Student: The target is an archaeal 4Fe-4S domain-containing protein: MEISAITAPKAAGMDSLVSRVVTDPEMREIAEDMRRIGKERDDLGFVRDGNNLMESDALLLIGTKEHSGLGLDCAACGFESCKEFNEAEEIDFEFGGPNCIFKLLDLGIALGSAAKTAAIHNVDSRIMYRIGVSARRLNFLDATIVIGIPLSAEFKSPYFNRET

The starting design is an 83-residue minibinder: SIFLRVHSKAAERLAEEYLAAGDEAEKERIREQIKVTGFNMMAVMRDTGDSETLREVAKEFDVSDDGRAVLMRVFAEVEEEEQ

Predicted complex (target, then binder):
């Protein structure tokens, strides 16, 4: 229900989508974890994205749950059949795998719909994978893949803008 | 909705900036930005079927009494313009 206005009508993949609205203090918890990851890995991308999250007003998390193949045997996921996909050993690192290509496409549609809806309401948004990595490892959303969309207002006060 | 929250947080910041502004030209510019925020909040509430007024929502804002008074005054103007 949290993203009902941004969910597209897609039959095959919608049952695996999950979402969560995150605000403070939980947004700060995720951002601090991202900065820790960045320092531990010497990865400036995590530090930068964590700093961007700290400056945001809200966070939307969207992910896909663990799922079975659709039975199409299309091999797009790299397995010769959905049976082999379903029997594959699960891999867990930043994200969990394997994932069906159509579940990932539905996740992409949901992410795009969310970003467009934010723009319609004059809200800045960015689709950020690294936020999802941290949010997933902190158990904010039970999903094999989690992507974050930080949200902020578009305008800035003249008082704090360019001191010229 | 999450978008209402985003604009509400923006309004809270603008109220504090208004109180801190050093001259009337800056106050007027900030007041105009509060109006834009109010219009955005009303658009979100209309799209989500929320029947609250801006002033009702602003009662729950995390702002000082003086900041809330600023928001209430500006939001009354916005609500009157929308009729």

How does it sit?

Tutor: Every structure and outcome here is a prediction, with no binding measurements behind it. The binder's first helix lays I2, F3 and V6 against a largely hydrophobic target patch including A118, V123 and L151. Binder H7 hydrogen-bonds to the backbone of target H121, and binder R13 forms a salt bridge with target D57. The second helix meets target H121, N122 and F155. We compare each mutant with the template, the best design so far.

Student: Binder R13 pairs with target D57, and binder D47 rests against target H121. Does R13->K with D47->E reduce binding?

Tutor: Yes, it is predicted to. Both contacts survive, but the pose shifts and binder F3 leaves target L151. Keeping the charges may not preserve the geometry, though neither substitution can be singled out.

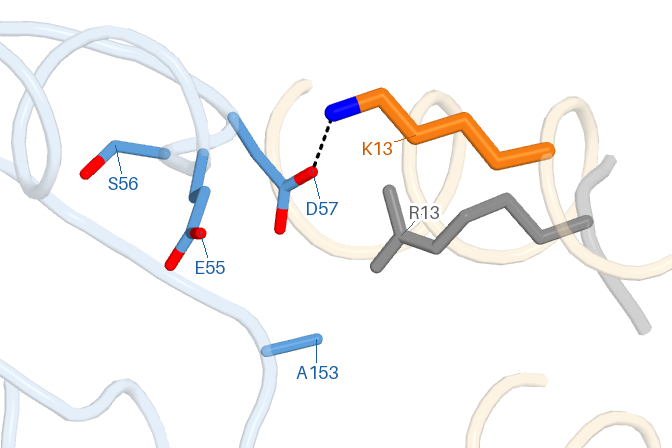
R13->K near target D57 and A153, with the old side chain gray, the new one orange and target residues blue. Dashes in these pictures mark polar contacts in a single prediction; a bond that most other predictions lack is treated as absent in the text.

Student: Is a mutant with only D47->L, beside target H121, a stronger or weaker binder?

Tutor: Weaker, in the prediction. Leucine only grazes H121, and binder F3 again loses target L151. Aspartate's short, polar side chain may suit that histidine better.

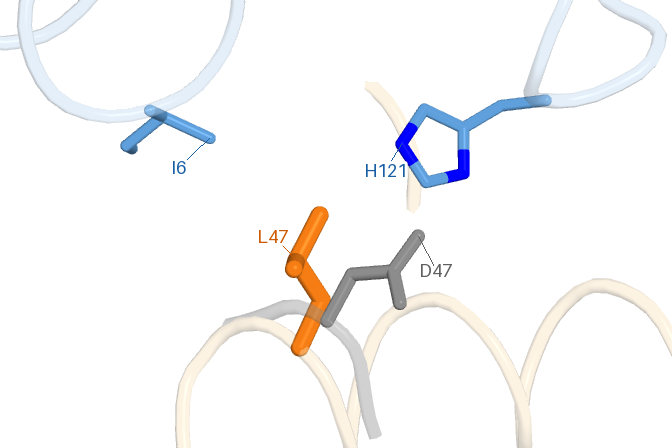
D47->L beside target I6 and H121.

Student: Binder F3 touches target T117, A118, H121, V123 and L151. What happens with F3->V?

Tutor: Binding probably deteriorates. Of those partners, valine keeps only H121. It seems too short to fill the site, and new contacts from binder I2 and K9 do not compensate.

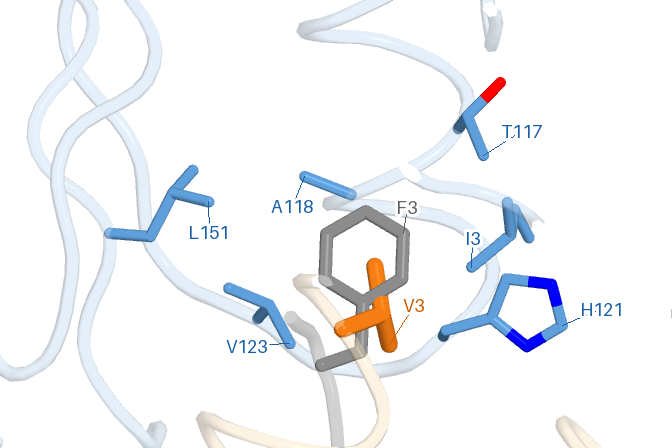
F3->V among target T117, A118, H121, V123 and L151.

Student: Binder T37 skims target F155, and binder V44 leans on target H121. Is T37->E with V44->A a downgrade?

Tutor: No, the prediction is essentially a lateral move, so the template stays. Glutamate brushes target A153 and F155, and alanine hardly reaches H121. The pose shifts and binder L14 and Q33 leave F155, suggesting some tolerance along this edge.

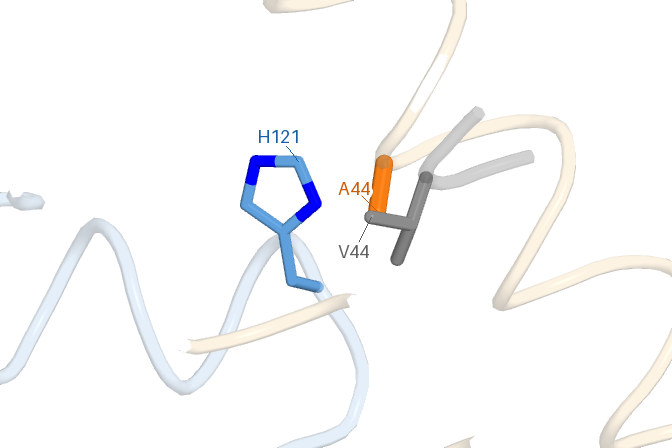
V44->A beside target H121.

Student: Binder V6 nestles among target D57, V123, L151, S152 and A153. Does V6->T weaken the interaction?

Tutor: Yes, the modelled interaction weakens. The pose moves, and threonine loses D57 and A153. It is about valine's size, so the likely cost is putting a hydroxyl against hydrophobic neighbours.

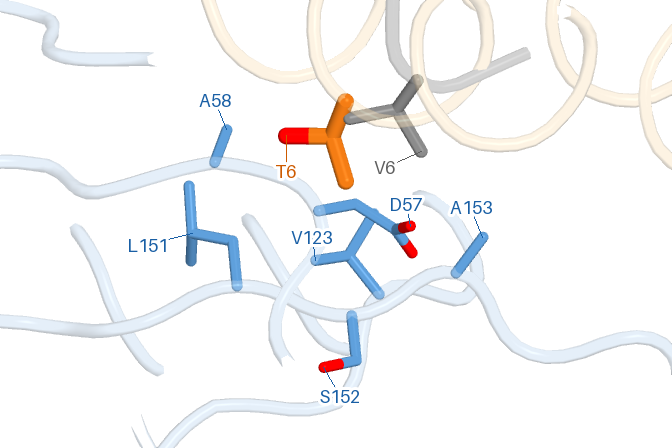
V6->T among target D57, V123, L151, S152 and A153.

Student: Binder F3 occupies the site by target H121 and V123, while binder E17 has no steady partner. Is F3->L with E17->R likely to strengthen binding?

Tutor: Yes, likely, and this becomes the template. Leucine touches target M1, A118, H121 and V123. R17 forms a salt bridge with target E154, while binder R13 gains E154 and a hydrogen bond to the target's A153 backbone. Reversing a charge near E154 plausibly helps, but the two substitutions share the credit.

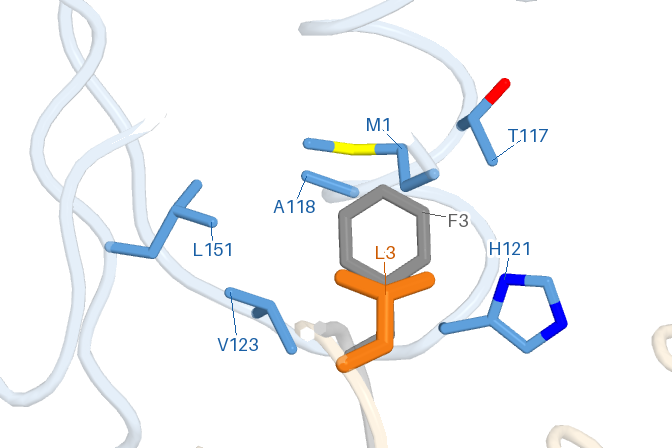
F3->L among target M1, T117, A118, H121, V123 and L151.

Student: Binder R5 touches target T23 and hydrogen-bonds to the target's D57 backbone, and binder A10 touches target A153. Does R5->H with A10->L reduce binding?

Tutor: No, predicted binding increases, and both carry forward. Histidine keeps T23 but gives up the hydrogen bond. Leucine spans target A153, E154 and F155, perhaps filling space that alanine leaves empty.

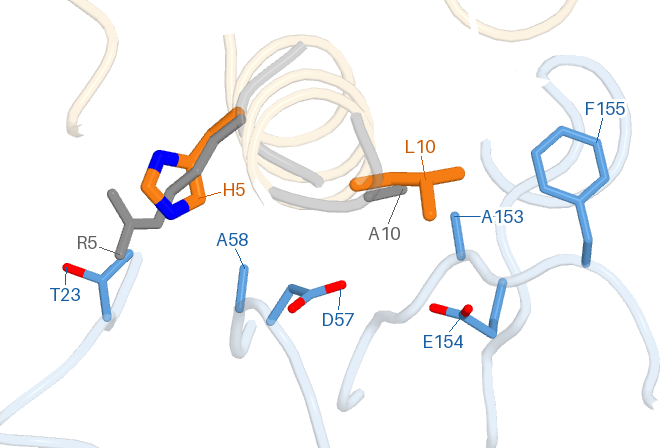
R5->H and A10->L with target T23, D57, A153, E154 and F155.

Student: Binder E80, in the fourth helix, makes no lasting target contact. Is the E80->R mutant stronger or weaker?

Tutor: Neither, it is predicted to be about on par, and we keep E80. Arginine finds no partner either, so this charge is presumably too remote to matter.

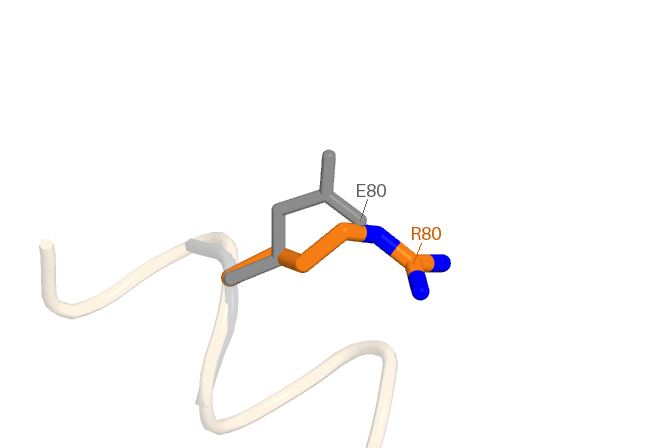
E80->R, with no target residue close enough to show.

Student: Binder L10 lies across target A153, E154 and F155, and binder Q33 also meets F155. What happens with L10->K and Q33->Y?

Tutor: Binding probably deteriorates. Both still touch F155, but lysine misses E154 despite the opposite charge. Binder R13 loses its backbone hydrogen bond, R17 its salt bridge and V36 its hold on F155. The pair may unsettle the fit against this target loop.

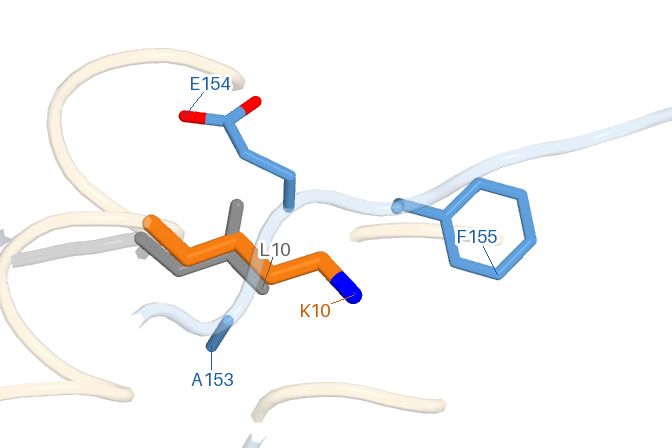
L10->K beside target A153, E154 and F155.

Student: In the template, binder L3 touches target M1, T117, A118, H121 and V123, and binder D47 hydrogen-bonds to H121. Is L3->F with D47->G a downgrade?

Tutor: Yes, a predicted downgrade. Phenylalanine trades M1 for target L151, while glycine has no steady contact. The lost hydrogen bond and glycine's tendency to loosen helices are plausible causes, but phenylalanine could contribute too.

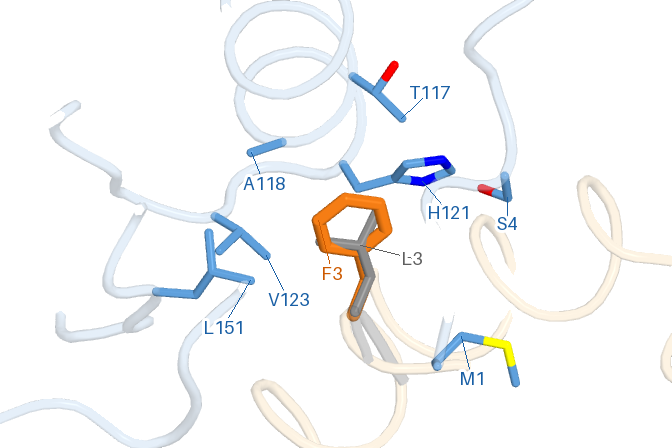
L3->F among target M1, T117, A118, H121, V123 and L151.

Student: Binder V63 sits in a loop with no steady target contact. Does V63->I weaken the interaction?

Tutor: No, the computed interaction is essentially unaffected, and the template stands. The extra carbon brings no lasting contact, which likely explains it.

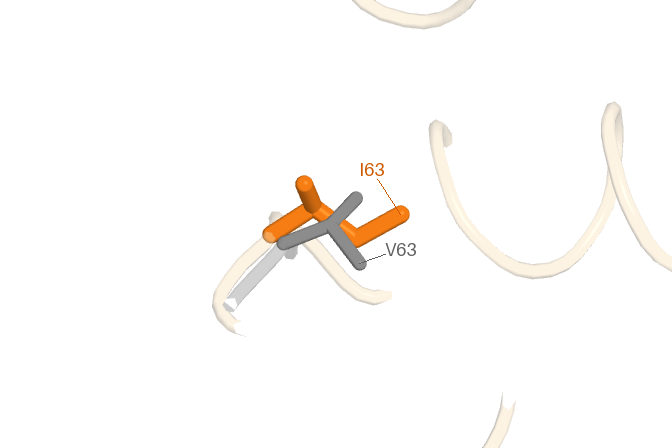
V63->I, with no target residue near enough to draw.

Student: Is L10->I, where the binder covers target A153, E154 and F155, likely to strengthen binding?

Tutor: No, it probably weakens it greatly. Isoleucine misses E154, binder R13 loses its hydrogen bond to A153, and binder R17 its bridge to E154. Isoleucine branches closer to the backbone than leucine, so shape seems to matter here beyond hydrophobicity.

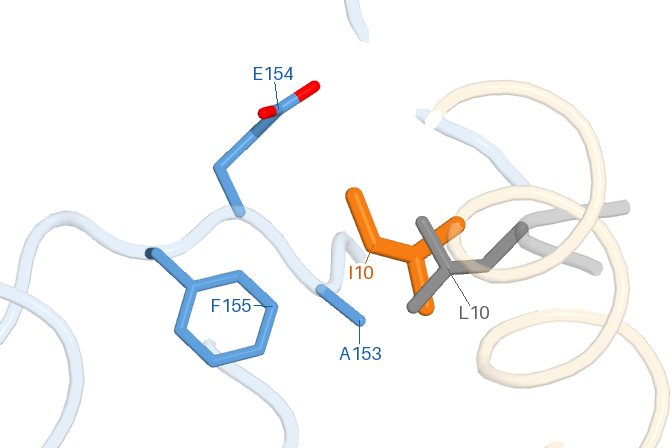
L10->I beside target A153, E154 and F155.

Student: Binder F61 is a loop residue without a steady target partner. Does F61->M reduce binding?

Tutor: No, it increases predicted binding, giving a new template. Methionine has no steady partner either, so the contacts do not explain the gain.

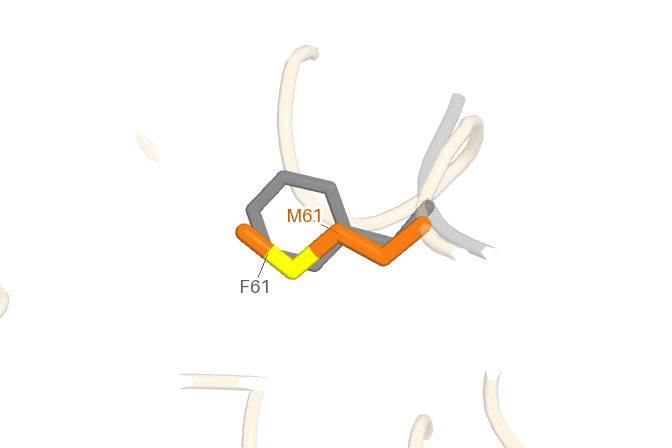
F61->M, with no target residue within drawing range.

Student: Binder L3 touches target T117, A118, H121 and V123. Binder H7 hydrogen-bonds to the H121 backbone and lies against target N122 and V123. Is L3->F with H7->R stronger or weaker?

Tutor: Far weaker by prediction, with no reliable binding pose. The starting design accommodates phenylalanine, so I suspect the long, charged arginine fits poorly in histidine's place, though this mutant cannot separate the two.

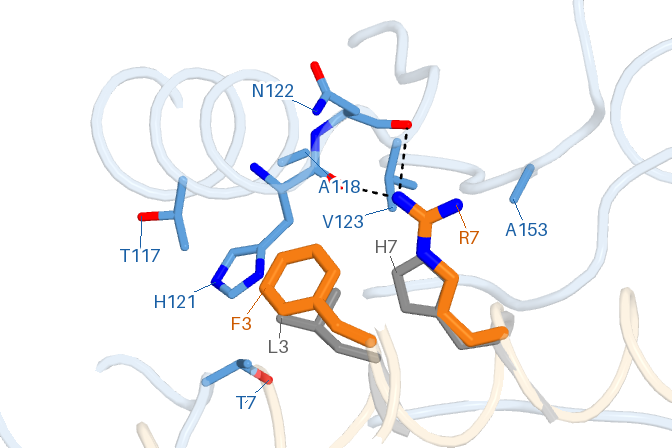
L3->F and H7->R with target T117, A118, H121, N122 and V123.

Student: Binder L3 and D47 both contact target H121, D47 through a hydrogen bond. What happens with L3->R and D47->G?

Tutor: Binding probably deteriorates sharply, and no convincing pose emerges. The earlier mutant pairing G47 with F3 keeps its pose, which suggests that a charge in leucine's hydrophobic site is especially costly.

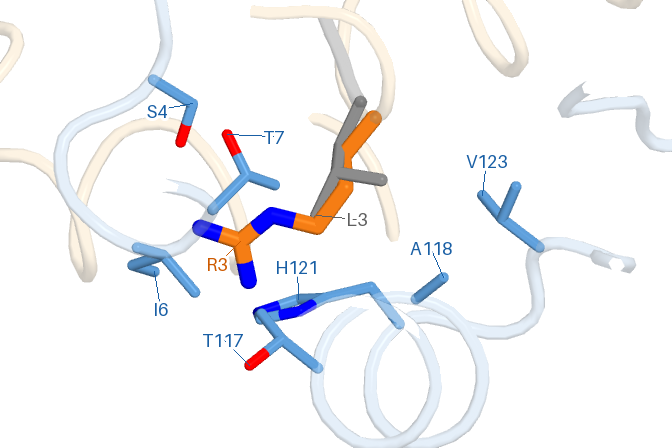
L3->R, overlaid on the template's pose, near target T117, A118, H121 and V123.

Student: Binder V6 sits in the patch around target V123 and L151, and binder Q33 touches target F155. Is V6->T with Q33->R a downgrade?

Tutor: Yes, the predictions make it a downgrade. Threonine keeps valine's partners this time, and arginine bridges to target E154. However, binder L10 and L14 lose F155, and binder R13 loses its backbone hydrogen bond. The new salt bridge apparently cannot offset those losses and the poorly placed hydroxyl.

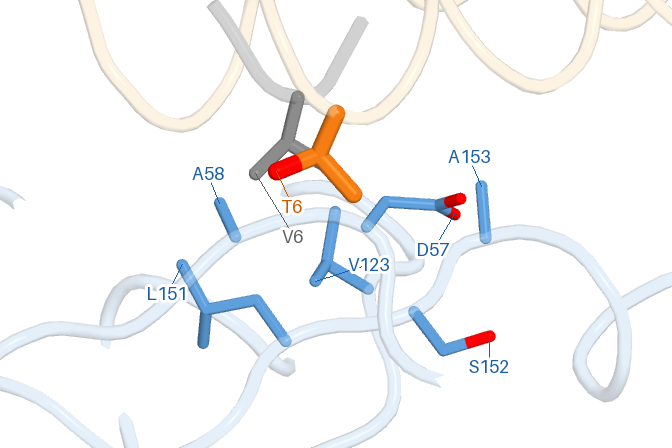
V6->T surrounded by target D57, V123, L151, S152 and A153.

Student: Binder R13 bridges target D57 and E154 and hydrogen-bonds to the target's A153 backbone, while binder Q33 meets target F155. Does R13->L with Q33->M weaken the interaction?

Tutor: Yes, the predicted interaction weakens greatly, leaving no trustworthy pose. Leucine can make none of arginine's polar bonds, the likeliest explanation, although methionine may share the blame.

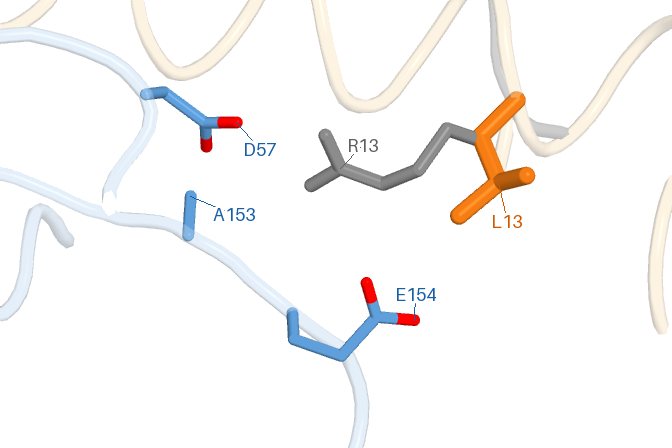
R13->L, overlaid on the template's pose, beside target D57, A153 and E154.

Student: Binder L3 contacts target T117, A118, H121 and V123, and binder A43 just brushes H121. Is L3->I with A43->G likely to strengthen binding?

Tutor: No, it is probably neutral, and neither is kept. Isoleucine touches target M1, T117 and H121, and glycine remains marginal. Position 3 seems more forgiving of isoleucine than position 10.

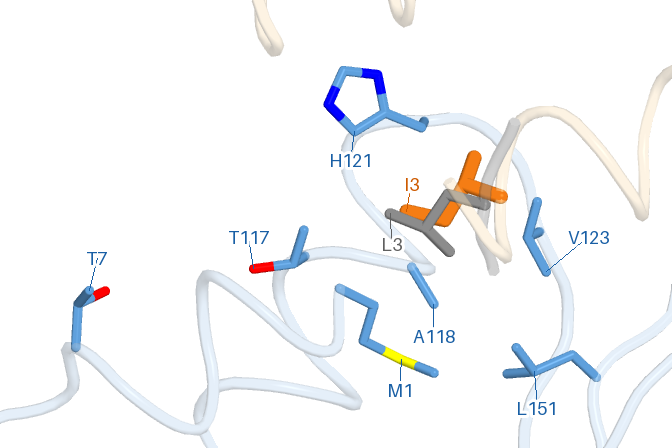
L3->I among target M1, T117, A118, H121, V123 and L151.

Student: Which design comes out best overall?

Tutor: The one carrying F3->L, R5->H, A10->L, E17->R and F61->M. It has a confidently modelled interface and is predicted to bind far better than the start.

Its sequence is: SILLHVHSKLAERLAERYLAAGDEAEKERIREQIKVTGFNMMAVMRDTGDSETLREVAKEMDVSDDGRAVLMRVFAEVEEEEQ

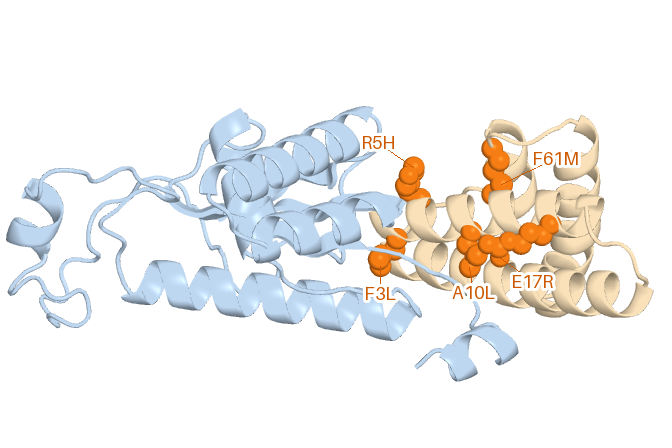
The final complex, with the target pale blue, the binder pale orange and side chains that differ from the start as orange spheres.

Student: So what does this target want from a binder?

Tutor: The predictions favor a first helix with hydrophobic I2, L3 and V6 covering the target patch around A118, V123 and L151, and H7 bonding to the target's H121 backbone. Further along, they favor leucine at binder position 10 against the target's A153 to F155 loop. Beside it, binder R13 reaches target D57 and E154, and binder R17 also pairs with E154.

On the binder's second helix, N40 hydrogen-bonds to target N122 and D47 to target H121, while Q33 and V36 join L14 of the first helix around target F155. Binder M61 is favored for no evident reason.

The clearest things to avoid in the binder are valine at 3, threonine at 6, isoleucine at 10 and leucine at 47. On evidence from paired substitutions only, the predictions also disfavor arginine at 3 or 7, lysine at 10, glycine at 47 and replacing R13.